# Fitting a minibinder to a Streptomyces DUF4238 protein

An arginine stood at one end of the binding site, a positive charge beside a largely helical surface rich in aliphatic and aromatic side chains. It belonged to the target, a DUF4238 domain-containing protein from Streptomyces, which was paired with a 94-residue minibinder. All structures and effects on binding here were computational predictions, not measurements.

Target sequence: AFEAVRAGTPFADPVHAEALRDLVVLHYVRSHRYRSVYTNALESVSGKLRGQLVRQYPEQLRREALRQTRLHLDGPGSLGAFAERLIEQSEVAQEFESGKLFRTSIEGMFHKVRAEAAKWRLEVLTPESGQFLVGDNPGVSVRTDTKPLTYNIAFKDAHSIVLPISPRYLLALGRENLVGTIPRATVNDLNTVQIRAAKQYVYMHPRSTRLETFARDTARRWRTDR

Starting binder: SDYDDAVQAKFLQEFLEGEGNPKKEFQGLFALLVAFEIALAEGDVDDADEIYEASDLGVEILVEYLATGKFSKELIEEFKQTKKIQKLIRRIEQ

Modelled complex:
């Protein structure tokens, strides 16, 4: 499929276009955004269990704490900490360490987004000038009706999902199949999204001194504006 | 959505079919509640009220297990009678 991108013929064989759309979807689903959604859901359920345990079973918690620790816990803060330990002691933590829940959720989300992405078309974009950065969280949803671009949103609300694949090529899910060039300002906007969405690292061509300066300046402004 | 329901049904099945292993039953129901939260967080959920009803009972079931070491048969039957869980059971039986 990448040979077709380089040749400017990504739509000549539908199998190649389908593979490229699936790649964009895969990187979106495996993104840091989705891991955060998952982590927040886990903490929400755990929090509900902890709070309800303390509210509904304080005496049972006190008895079990005395049995396990030989301490008389009597405040809601200390009972809450003990309830958290009970939840962590359950097999849930051990099974989540194995990653089964996360992998099952990822698989389901991939199929869901892939089905929605079948309605979208593939754009293969090159810079008129400059180069694309690739962050360590490269599959990013965007809305294009704001400046700066809104990013890291639910796929239902997104105008596009973007995935830079090299300094010269970026894949986007959009309204029409196209091979096209984009202006420097748009390249800068997309690189800014990569920098802001990244957890730790951004990658660029080794000889790109200007791009390295841009990335450092953009990351510094991001930390300041936070 | 149909894909959200498929993930949810898988975890419900682990809860219902984990007989004799309370650790697997806890894991299954806990995973189902997490899957409900994920579906709600992603938006566009037709059955949000049904999910909330089932989630409240699911939380009660797990809380009682954590406090007493036992799953309440009465709460599980009430849980199974909610609209959302009935939908998921029908999917499992297909």

At the outset, binder helix 2 lay across the site, its E42 paired with that arginine, target R33. Helix 1 met target L101 and T104, while helix 3 covered target L49, L53 and Y57. Each variant was made from the best binder so far, the working design.

## F30→A, E37→S and D44→I

With F30→A, E37→S and D44→I, the predicted affinity rose. In helix 2, A30 kept only target F96 from the phenylalanine's broad hydrophobic patch, and S37 gave up polar bonds to target S44 and K48. In the following loop, I44 lay against target M109, K112 and F155, where the aspartate had touched K156. Binder E42 also gained hydrogen bonds to target Y28 and the F155 backbone.

Better nonpolar packing by the loop may have outweighed the losses, although no mutation was isolated. All three were carried forward.

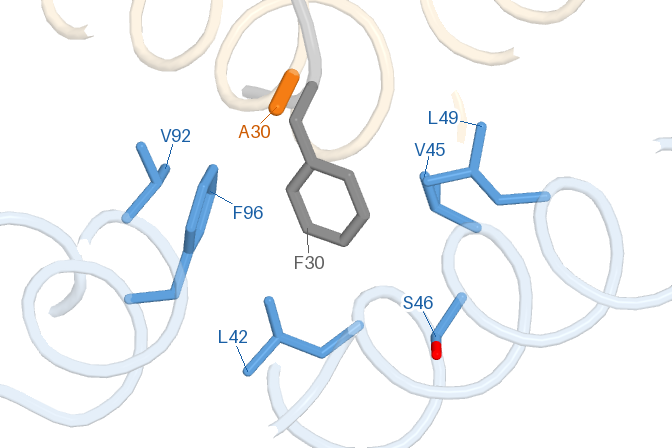
F30→A near target L42, V45, L49, V92 and F96, with the old side chain gray, the new one orange and target residues blue. Each close-up shows one of several predicted models, with close polar atoms joined by dashes; some don't hold up in repeat predictions, and the text doesn't count them.

## Q27→L and L33→F

With Q27→L and L33→F, the binder was predicted to hold the target about as firmly. In helix 2, L27 kept target V92 and E95 and added F96, while F33 met only target V45, as the leucine had. The extra hydrophobic surface apparently bought little, and neither mutation was kept.

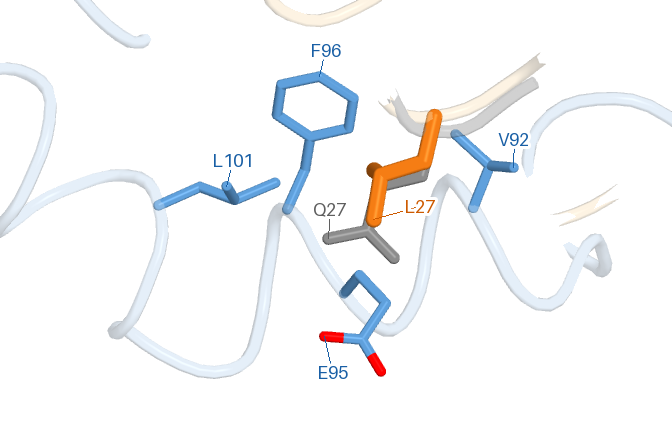
Q27→L beside target V92, E95, F96 and L101.

## A30→F and E42→Q

Upon A30→F and E42→Q, the modelled complex formed far less readily. The restored ring regained target L42, V45, L49 and V92, but Q42 lost the salt bridge to target R33 and the hydrogen bonds to Y28, F155 and K156. Removing the charge plausibly loosened this end of helix 2, though the ring may have shared the blame.

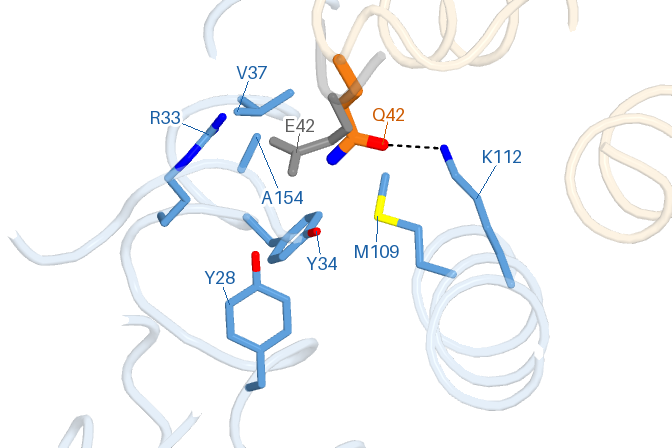
E42→Q among target Y28, R33, Y34 and M109.

## A41→P and A67→M

With A41→P and A67→M, computed binding came out far weaker than for the working design. Binder P41 picked up target V37, and M67 in helix 3 reached beyond target Y57 to L53, Q60 and L61, while binder K23 lost its salt bridge to target E91. Proline lacks the amide hydrogen a helix uses, so distortion of helix 2 was one possible cause.

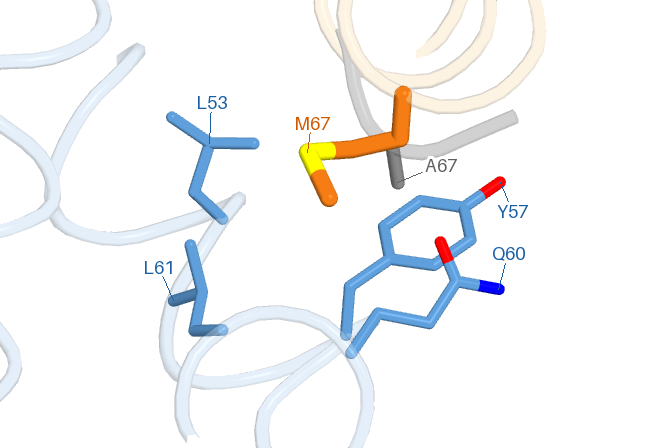
A67→M beside target L53, Y57, Q60 and L61.

## I38→L and E42→Q

For I38→L and E42→Q, binding was expected to fall sharply. In helix 2, L38 let go of target Y34, and Q42 retained only target M109. This second large loss with glutamine, now without F30, pointed toward the glutamate's importance, though the leucine's different branching could also have hurt.

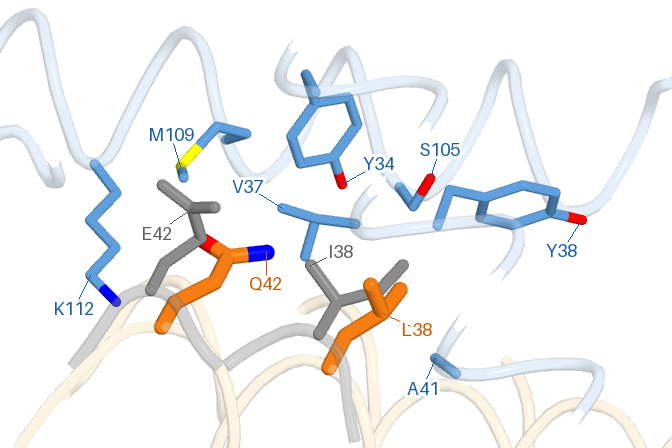
I38→L and E42→Q near target Y34, V37, Y38 and M109.

## V7→G and G43→Y

With V7→G and G43→Y, the predicted affinity dropped steeply. Binder V7 had rested on target G108, which glycine hardly reached, and loop position 43 only grazed target K156 before and after. These contacts explained little. Glycine may have destabilized helix 1, or the loop may have needed its own glycine to turn.

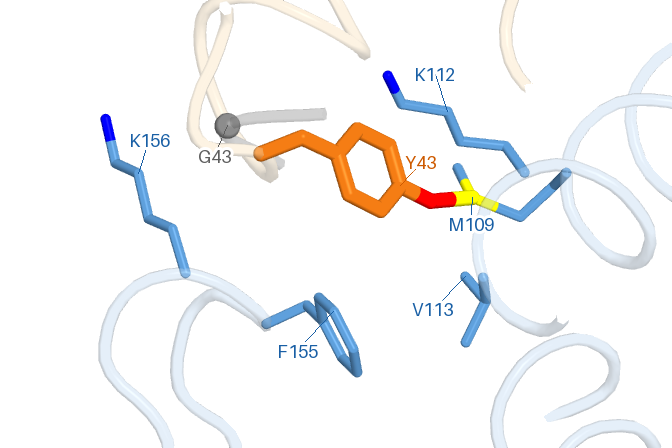
G43→Y near target M109, K112, F155 and K156.

## A41→W and E42→I

With A41→W and E42→I, the modelled binder held the target far less firmly. It could not be placed reliably, so its new contacts were unknown. Isoleucine could not replace the glutamate's salt bridge to target R33, and tryptophan may have crowded the end of helix 2 near target A154 and K156.

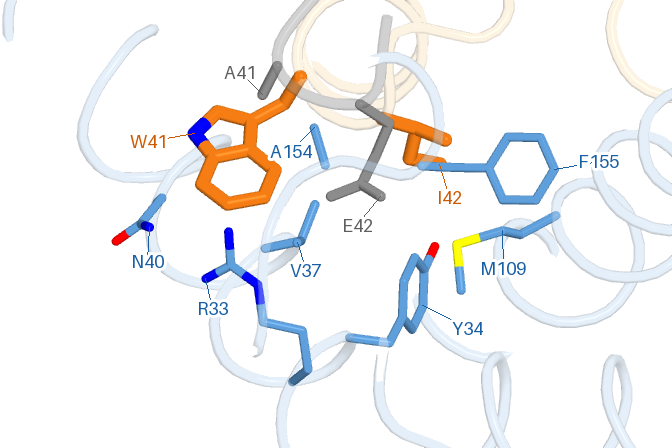
Binder A41→W and E42→I near target R33, V37, A154 and F155.

## D2→A and F26→G

Upon D2→A and F26→G, the complex was predicted to form more readily. Near the binder's N terminus, D2 had lacked a steady partner, and A2 merely brushed target A115 and K119. In helix 2, G26 gave up most of the phenylalanine's contact with target V92.

Neither local change explained the gain. Binder Q27, however, acquired a hydrogen bond to the target E91 backbone, and binder V7 reached target T104, so the helices may have settled more favorably. Both mutations entered the working design.

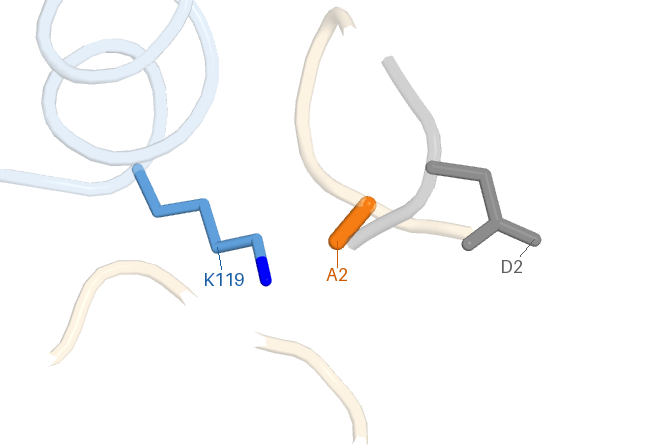
D2→A near target K119, with the old binder laid onto the new pose.

## Y3→D, Q27→A and E42→D

With Y3→D, Q27→A and E42→D, predicted binding came out weaker than for the updated working design. In the N-terminal loop, D3 lost target E116, while in helix 2, A27 lost the hydrogen bond to target E91. D42 still paired with target R33 but no longer bonded to the F155 backbone. The shorter acid seemed an incomplete substitute, though any of the three could have contributed.

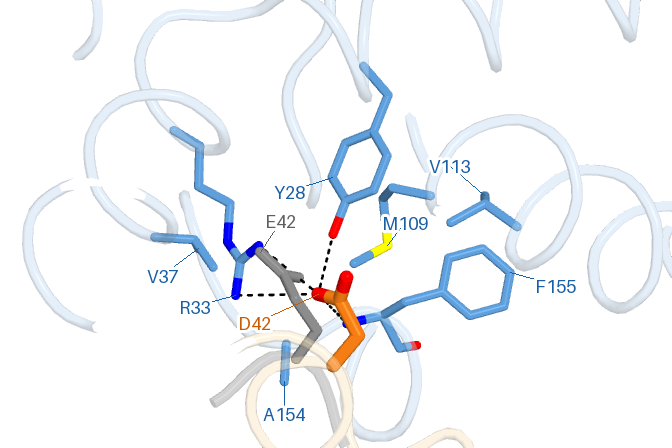
E42→D among target Y28, R33, M109 and F155.

## Q27→H, L62→Y and A67→F

For Q27→H, L62→Y and A67→F, binding was expected to fall a long way, and no trustworthy arrangement of the complex emerged. Binder Q27 had bonded to target E91, while in helix 3, L62 had fitted against target L49 and V92, and A67 against target Y57. The aromatic replacements were perhaps too bulky for those spaces.

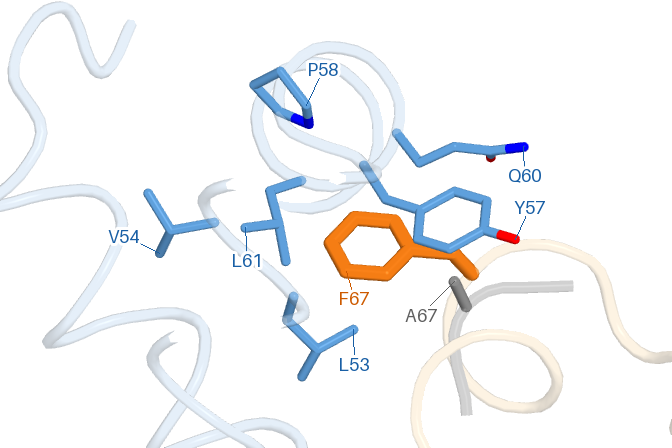
A67→F near target L53, Y57, Q60 and L61, with the variant laid onto the earlier design's pose.

## K23→H, V59→S and V63→Y

With K23→H, V59→S and V63→Y, the computed affinity fell greatly. H23 in helix 2 stayed against target E91. In helix 3, S59 kept target K48 but lost Q52, and Y63 added target Q56 to the valine's partners. Such modest changes hardly accounted for the loss, although replacing compact valines with a polar group and a large ring may have disturbed the helix's fit.

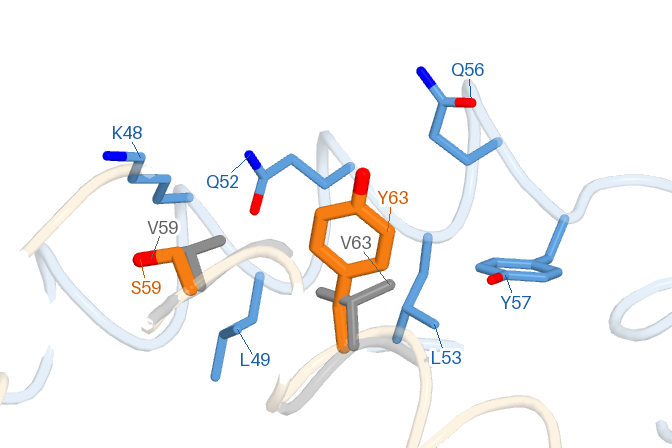
V59→S and V63→Y beside target K48, L49, Q52, L53 and Y57.

## I38→E and A67→T

With I38→E and A67→T, the binder was predicted to grip the target much less firmly, and its placement became uncertain. Binder I38 had nestled among target Y34, Y38, A41 and M109, where burying a carboxylate would probably be costly. Threonine, a poorer helix former than alanine, may have added a penalty opposite target Y57.

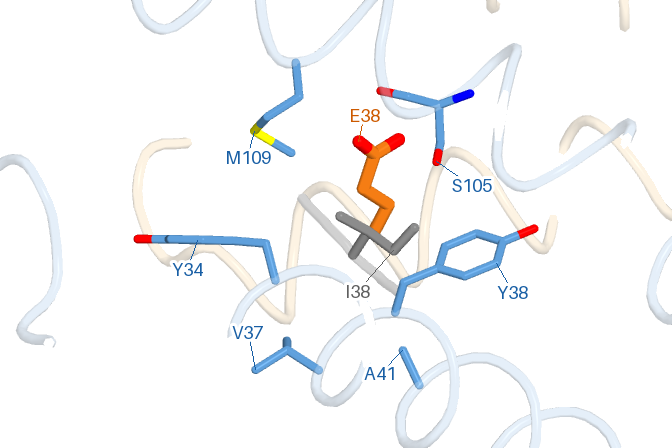
I38→E among target Y34, Y38, A41 and M109.

## Y3→D, I44→D and V63→A

Upon Y3→D, I44→D and V63→A, the modelled complex formed less readily. Binder D3 traded target E116 for H111 and K112. D44 lost the isoleucine's hold on target M109, K112 and F155, and A63 fell short of target L49 and Y57. Lost hydrophobic packing was a reasonable explanation, consistent with the earlier gain that accompanied I44.

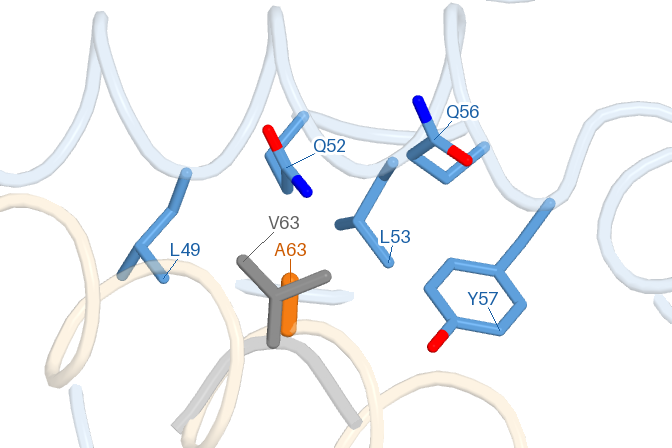
V63→A facing target L49, Q52, L53 and Y57.

## V63→K and E64→R

With V63→K and E64→R, computed binding came out much weaker than for the working design. In helix 3, K63 hydrogen-bonded to target Q56 but lost Q52 and Y57, while R64 stayed on target Y57. The new bond may not have repaid the cost of bringing a charged residue against target L49 and L53.

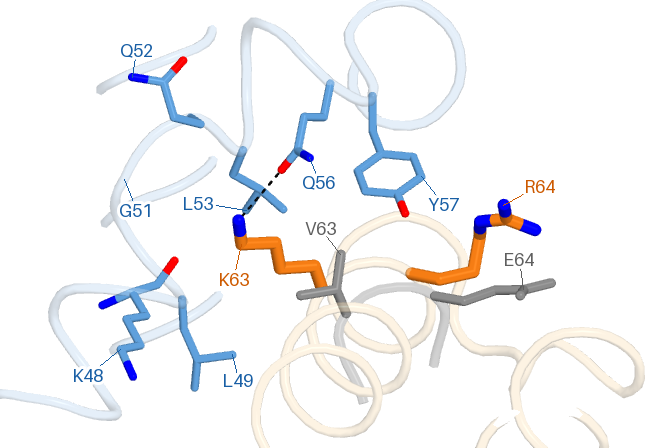
V63→K and E64→R near target L49, L53, Q56 and Y57.

## A31→W, L33→F and Y65→K

For A31→W, L33→F and Y65→K, binding was expected to weaken severely. In helix 2, W31 met target L101 instead of E95, and F33 remained on target V45. In helix 3, K65 lost the tyrosine's hydrogen bond to target E91, and binder Q27 also let go of that residue. Since F33 had been tolerated earlier, the tryptophan and lysine were the likelier causes.

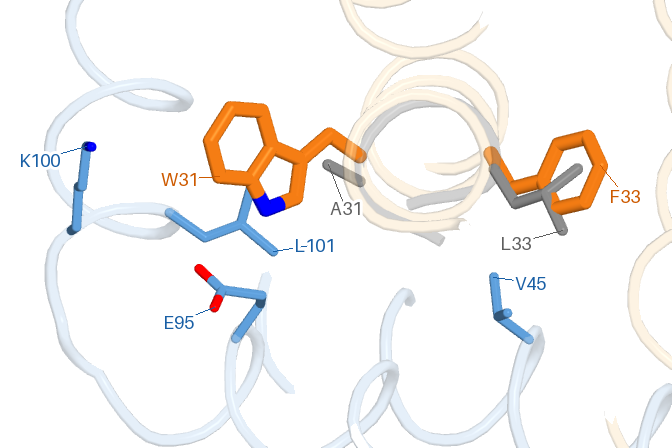
A31→W and L33→F near target V45, E95, K100 and L101.

## I38→M and V63→W

With I38→M and V63→W, the predicted affinity fell heavily. The binder shifted on the target: M38 exchanged target Y34 and A41 for V37 and S105, and W63 lost target L49 and Q52. The longer side chains may have pushed helices 2 and 3 out of position.

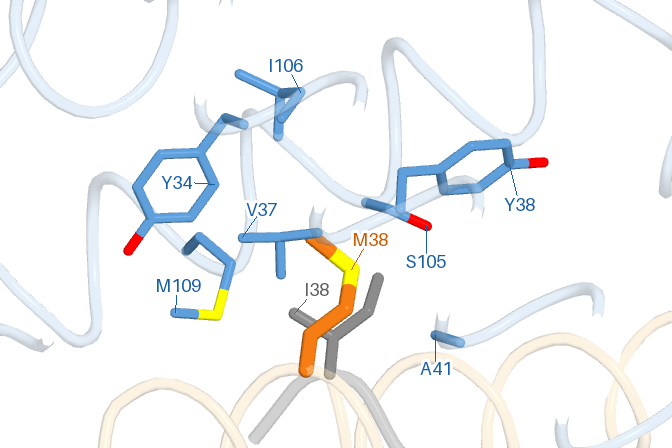
I38→M among target Y34, V37, Y38, S105 and M109.

## The design with D2→A, F26→G, F30→A, E37→S and D44→I

The best design overall carried these five mutations. It was predicted to bind far better than the starting binder, with a confidently modelled interface.

Final binder: SAYDDAVQAKFLQEFLEGEGNPKKEGQGLAALLVAFSIALAEGIVDDADEIYEASDLGVEILVEYLATGKFSKELIEEFKQTKKIQKLIRRIEQ

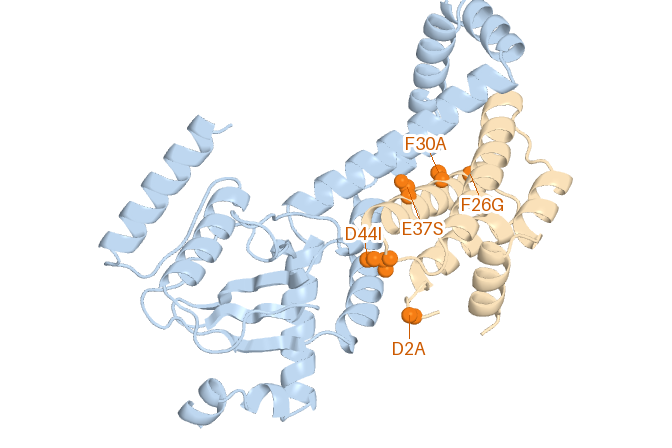
The whole final complex, with the target pale blue, the binder pale orange and side chains that differ from the start as orange spheres.

## What this target wants from a binder

Because mutations always came in groups, these preferences remain inferences. The predictions favored glutamate at binder position 42, with the charge to pair with target R33 and the length to reach the F155 backbone. On either side they favored branched hydrophobic residues: binder I38 against target Y34 and Y38, and binder I44 against target M109 and F155.

In helix 3, the preferred designs kept compact nonpolar residues at 59, 62, 63 and 67, notably valine at 63 against target L49, L53 and Y57. Small residues at binder 26 and 30 suited the surface around target V92, with binder Q27 and Y65 hydrogen-bonding to target E91.

The predictions argued against neutralizing or shortening binder E42, placing charge at 38 or 63, putting proline in helix 2, and loading helix 3 with larger side chains. Added bulk sometimes reached more of the target, yet the predicted gains came from variants that each removed a phenylalanine.